An arginine projects from a strand of the target, a GntR family transcriptional regulator from Actinomycetes, at a site that also takes in nearby leucines and an aspartate-rich loop. A 115-residue nanobody was varied against this site, one change per round. All structures and outcomes here were computed, and no affinity was measured.

Target sequence: MTPAPGGPPERTDERQPVGEYGRLPKHETLRRRLRREIGHREPHSLLPTERELAVRYQVSRSTVRQALDALAEAGAVYRVHGAGTFVAAPTISKSHLLTSFTEDMQARGLQAGTRILAFDETEAGRRTAEDLGTEPTEKVTRLVRLRTADARPMCLETAHLRSARVPGLLARDDLDGSLYRILEREYGLHLVRAEQAWTAVTLDERSAALLGVPSGSAAFHVRRVGMDERDRPQEATTSLYRADRYDVRLTVRRTYPRDRSGPPRRPHV

Starting nanobody: QLQLVESGGGLVQAGGSMRLSCAASRNVDLYPKGWHRQAPGKQRELVAKILEFSTYYADSVKGRFTISRDNTKNTVYLQMNSLKVEDTAVYYCAAGDTNGDKRYWGQGTQVTVSS

Modelled complex:
């Protein structure tokens, strides 16, 4: 689907009104508005040109460029040389466990939810210890959740945190749906990078019953190790996503080299 | 609405045992469920919690108290053994909603441990 060029006269080079005292900068106001409108467009659809957007929103072309640059940096749009700016398809984020599932459900128009099935302390065991870079006898805090979309089960998640990193967490009884806010605020646990391995499996009877599907149903098995700002492993997660209601969509790009002498651009998202 | 009613409290000598029950007015199989207590002049504290696949006990009661449930009766139990005078408190049954965002409380039952 290609958006049509808009009807009003071209005003690409006219000065735009400056924002008033106490208001957001014009480029940030535009960014937020475009972000909302992009959510209603088909992935990979073509956005209006910078010139057309400047006319439609009565701002300078430089203001439009700033807003689009911020959206591209956030992964909401992408540019194709000679063809324009396009709406990006949603991708699965690996940076934060809760926001990753919630963001994915939002991108699909679904209400995310969580049911906590277990919250206790155990020994890491060999696999979890390898993932966390520790000993199999080290104590870990285990969190088992059934993640839902519109109240329907989607994912069974088991997360392990080093207990030494989260002292006193299990004694808390003030969980109000903000458990991961507590981790961030009170423990400084910020997961900024993760390594994932995805495989296809069939569900055993217990997992299938929890996910509300027949035994032997297909699922994505995801192992994830989350790293903090200092690249230290802090969270080891195993997830089972029911495959009949969850899909994975990735947009991959080819970068074509040009005759340039500068260093490559740093990714910034 | 969900109503929780505790029973089984009373007077017991130190070293004795007592079992508390909490009857729910409707199905709570999926709710996190627990027992809290409040001694005179102290804040309410979590004593024990039962989730679908795990239990938790405060350090002060580990090895002496056992939380359990009977889902066919919508009932949660707290078995208290080797009771100490320090266990004297009003004991409250609690259940969270499915996400743990809202909590329902019983009216409480008094447990008094005499020396």

Numbering runs sequentially along each chain, not by an antibody scheme. At the start, the binder's CDR2 lay along target residues L117 to D120, its CDR1 residue L30 rested on the arginine, R115, and its CDR3 residue R103 formed a salt bridge with target D173.

The first round made F53->I in CDR2, and the modelled binder plausibly bound worse. Isoleucine kept the backbone hydrogen bond and packing with target L117, but touched A118 in place of L210. The longer reach of the ring probably mattered, and F53 stayed.

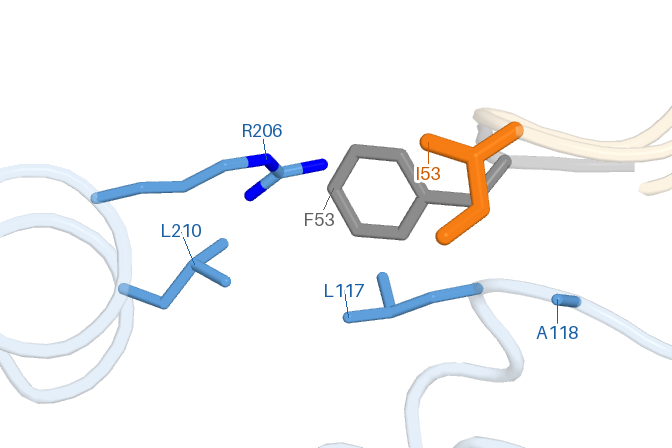
F53->I near target L117, A118, R206 and L210, with the old side chain gray, the new one orange and target residues blue. These views use one predicted model apiece and draw its polar contacts as dashes; some don't hold up in repeat predictions, and the text doesn't count them.

The L30->M variant was set against the current lead, still the starting design, and its predicted binding was about the same. Methionine lay against target R115 as leucine had, one aliphatic chain apparently standing in for another. Leucine was retained.

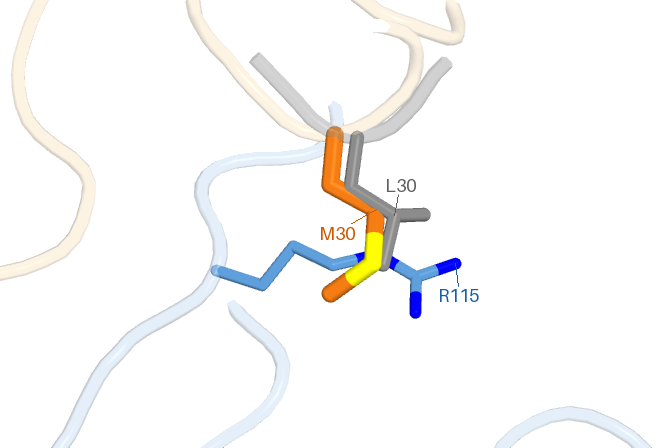
L30->M beside target R115.

G96->W, in CDR3, was predicted to bind better and was kept. Glycine had made no lasting contact, whereas tryptophan spread against target loop residues D173, D174 and L175. Binder L51 also gained target L117, and binder T98 met I116 and hydrogen-bonded to the T114 backbone. The broad ring seemed to fill vacant space and settle its neighbours.

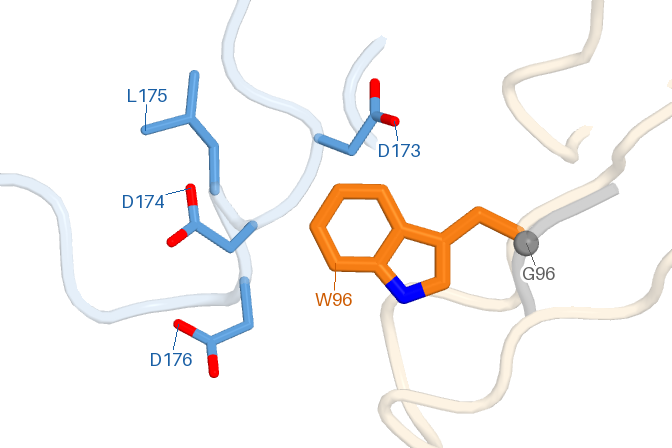
G96->W beside target D173, D174, L175 and D176.

With T98->D in CDR3, predicted binding fell. Aspartate gave up threonine's hold on target T114 and I116 and only grazed R115. Binder W96 also lost target L175, and binder N99 its hydrogen bond to T114. A charge was probably ill suited beside the nonpolar I116, and the change was discarded.

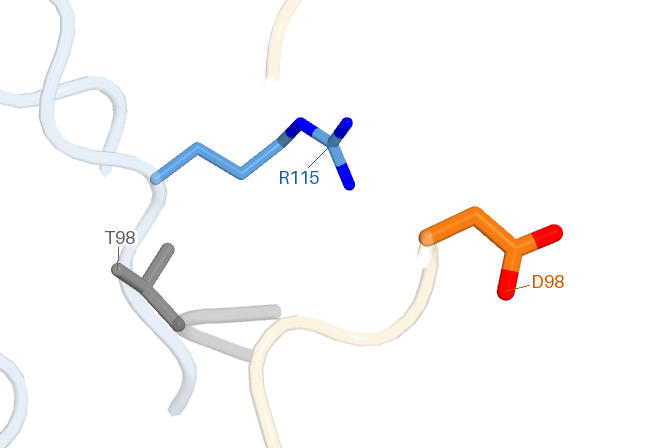
T98->D near target R115, with the old binder overlaid on the new pose.

As a result of S54->P in CDR2, expected affinity decreased sharply. Serine had fitted against target A118 and D120 and hydrogen-bonded to the F119 backbone; the variant could not be placed reliably on the target. Proline has neither a hydroxyl nor a backbone NH and restricts the chain, any of which might have contributed. Serine stayed.

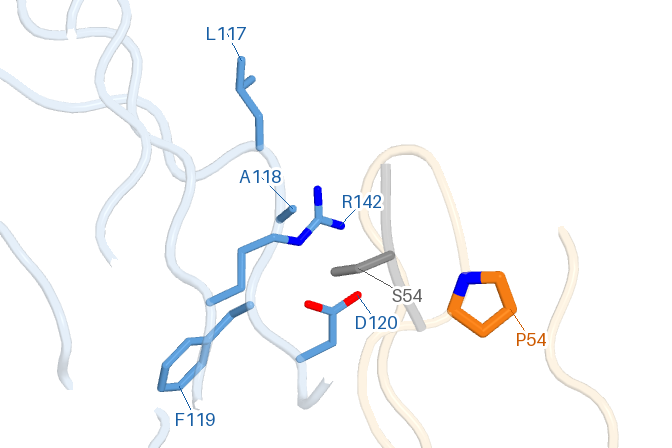
S54->P, overlaid on the earlier design's pose, near target L117 to D120 and R142.

Scoring T98->M suggested essentially unchanged binding. Methionine lacked threonine's hydrogen bond but lay across target T114, I116, L175 and D176, while binder L51 lost target L117 and A118. Gains and losses may have cancelled, and the current lead kept threonine.

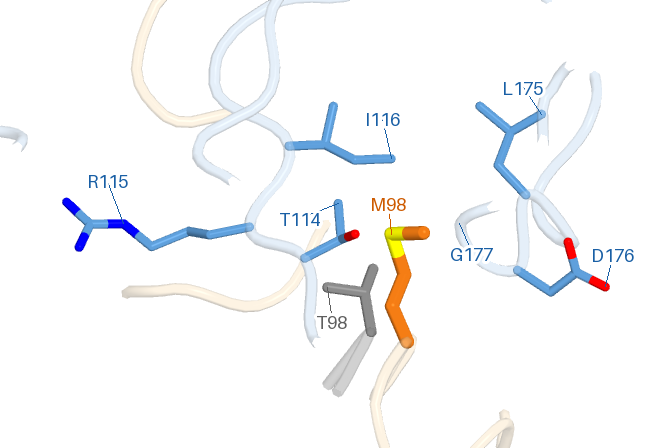
T98->M among target T114, R115, I116, L175 and D176.

With L51->I in CDR2, the modelled binder plausibly bound about as well as before. Isoleucine still touched target I116 and L117, exchanging A118 for F119. Binder E52 lost its backbone hydrogen bond to target L117, and binder F53 its contact with L210, so the contacts did not readily explain the tie. The change was not adopted.

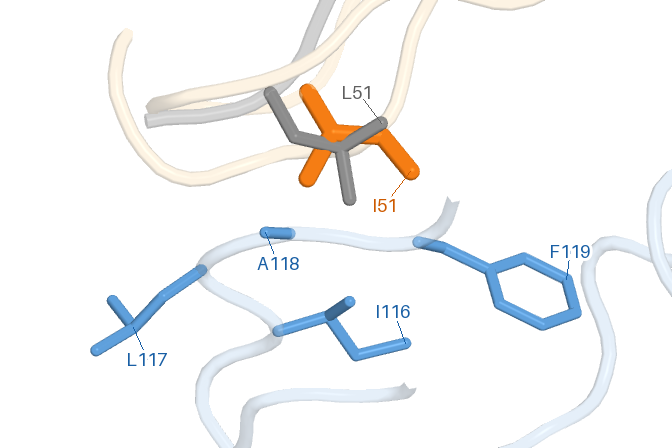
L51->I along target I116, L117, A118 and F119.

Compared with the current lead, the S54->L variant was far inferior in predicted binding. As with proline, no dependable bound arrangement emerged. Leucine has no hydroxyl to offer the target's F119 backbone and was probably too bulky beside A118 and D120. It was rejected.

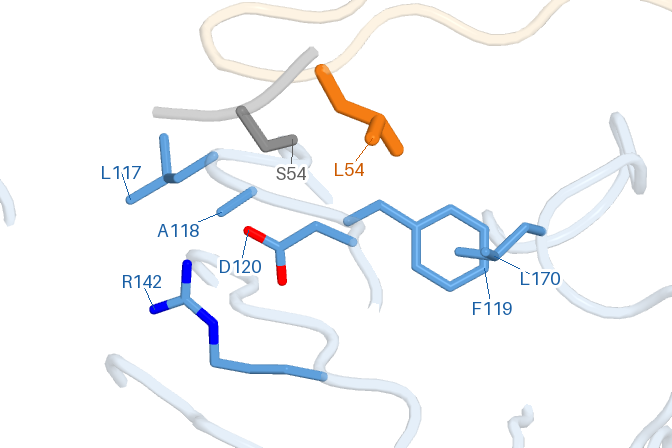
S54->L near target L117 to D120, R142 and L170.

W96->L was predicted to bind worse and was dropped. Leucine kept none of tryptophan's contacts with target D173, D174 and L175, and binder T98 shifted from target T114 and I116 to R115. Hydrophobicity alone seemed insufficient here, since leucine, like glycine, failed to engage the loop.

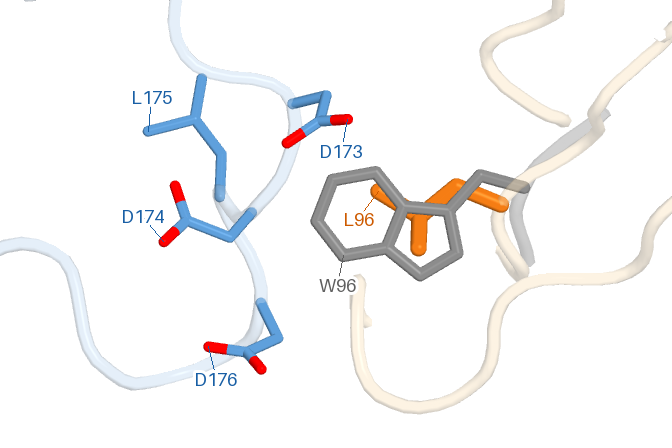
W96->L beside target D173, D174, L175 and D176.

With L30->F in place, predicted binding rose, and this variant became the current lead. The partner was still target R115, but an aromatic face can stack against arginine's flat, charged group, which may explain its advantage over leucine and methionine. Binder K49 also gained a salt bridge to target D173.

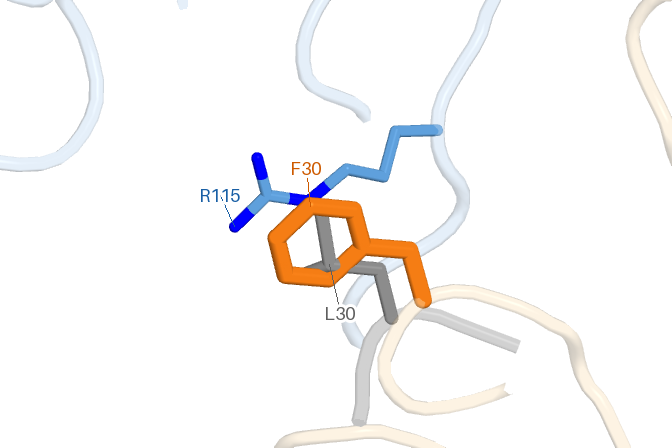
L30->F beside target R115.

Following E52->V in CDR2, computed affinity decreased. Valine preserved the backbone hydrogen bond and packing with target L117 but could not replace the salt bridge to R115. Binder K49 and W96 also lost target D173. The charge pair appeared to be worth more than a nonpolar side chain, and glutamate stayed.

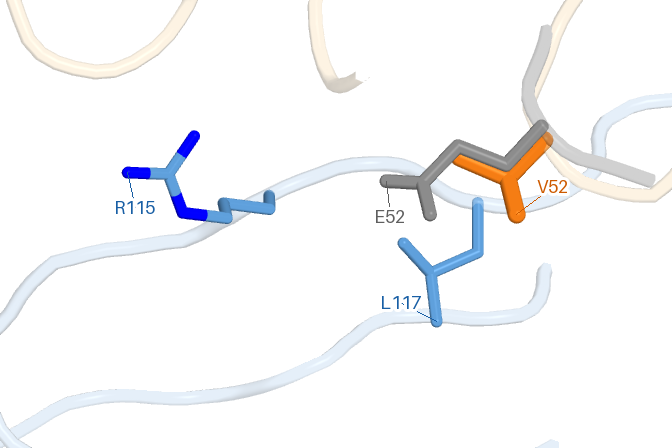
E52->V beside target R115 and L117.

Evaluating Y56->L in CDR2 gave a prediction of poorer binding. Tyrosine had covered target L170 and A171, whereas leucine reached only L170. Binder H36 picked up target D173, but binder K49 and W96 both lost it. The ring may have helped seat the binder against this helix and the adjoining loop, and it was retained.

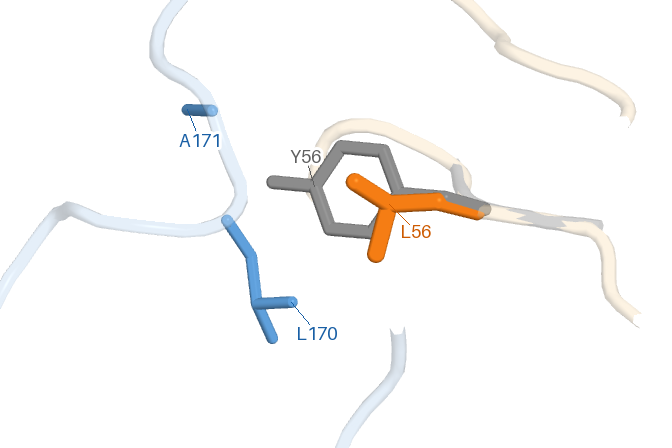
Y56->L near target L170 and A171, with the old binder overlaid on the new pose.

Carrying S54->V, the modelled binder plausibly bound far worse. Serine's fit against target A118, F119 and D120 again gave way to an uncertain placement, and the change was discarded. That even valine fared so poorly suggested a need for very small size, a hydroxyl, or both.

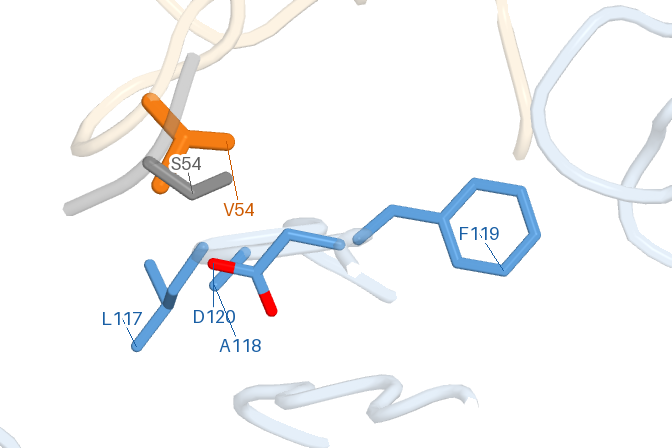
S54->V along target L117, A118, F119 and D120.

The T98->V variant was set against the current lead, found superior in predicted binding, and carried forward. Valine has threonine's shape with a methyl in place of the hydroxyl, and it stayed on target I116 while giving up the hydrogen bond to T114. Since aspartate had hurt and the longer methionine had only tied, a compact nonpolar group seemed the best match for I116.

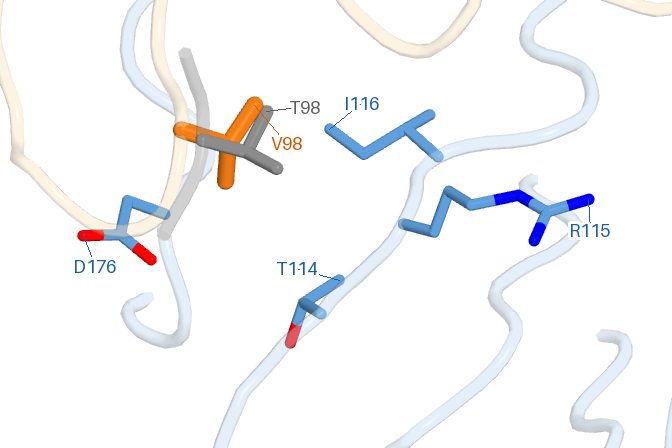
T98->V among target T114, R115, I116 and D176.

N99->H, in CDR3, was predicted to bind far worse and was dropped. Asparagine had nestled against target G113 and hydrogen-bonded to the T114 backbone, while histidine merely brushed Q111 and G113. The larger ring presumably could not reproduce the geometry of the amide.

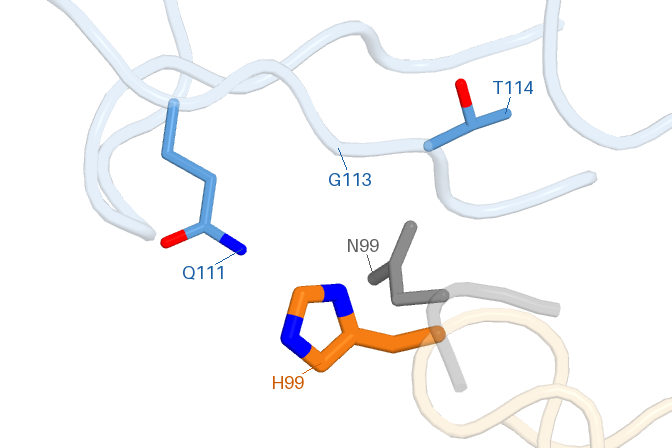
N99->H near target Q111, G113 and T114.

With L51->N in place, predicted binding fell steeply. Leucine had pressed against target I116, but asparagine only skimmed the strand from I116 to F119, and binder N99 lost target G113. As isoleucine had been tolerated, the likely fault was a polar amide on a nonpolar patch. Leucine stayed.

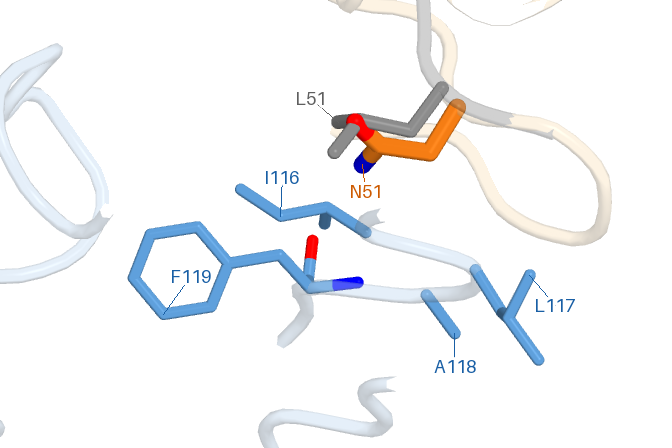
L51->N along target I116, L117, A118 and F119.

As a result of F30->I, expected affinity decreased greatly. Isoleucine made no stable contact with target R115, binder K49 lost a hydrogen bond to the target's L170 backbone, and binder W96 lost I116 and L175. Leucine and methionine had both reached the arginine, so branching next to the backbone may have compounded the loss of the ring. Phenylalanine was kept.

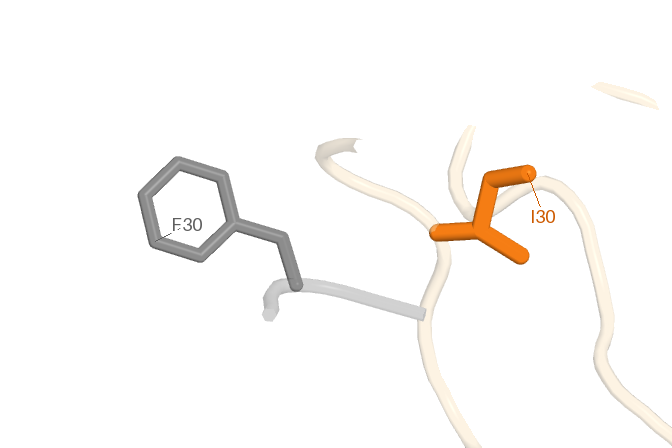
F30->I with the old binder overlaid on the new pose and no target residue near enough to draw.

The best design overall was L30->F/G96->W/T98->V, predicted to bind far better than the start, with a confidently modelled interface.

Final nanobody: QLQLVESGGGLVQAGGSMRLSCAASRNVDFYPKGWHRQAPGKQRELVAKILEFSTYYADSVKGRFTISRDNTKNTVYLQMNSLKVEDTAVYYCAAWDVNGDKRYWGQGTQVTVSS

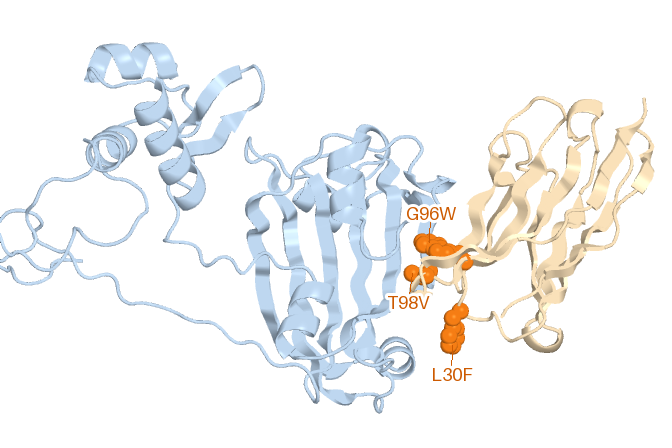
The whole final complex, with the target pale blue, the binder pale orange and side chains that differ from the start as orange spheres.

The predictions favored a binder that engaged both the target's strand and its acidic loop. Target R115 was best met by an aromatic ring at binder position 30 and a carboxylate at 52. Along the strand, the binder did best with an aliphatic side chain at 51, phenylalanine at 53, serine at 54, compact nonpolar valine at 98 and hydrogen-bonding asparagine at 99. Large rings at binder positions 56 and 96 covered the target's L170 helix and the loop beyond it. The predictions disfavored trading any of these rings for branched aliphatic chains, removing the charge at 52, or adding a negative one at 98. Their heaviest penalties fell on proline or larger nonpolar residues at 54, a polar amide at 51, histidine at 99 and isoleucine at 30.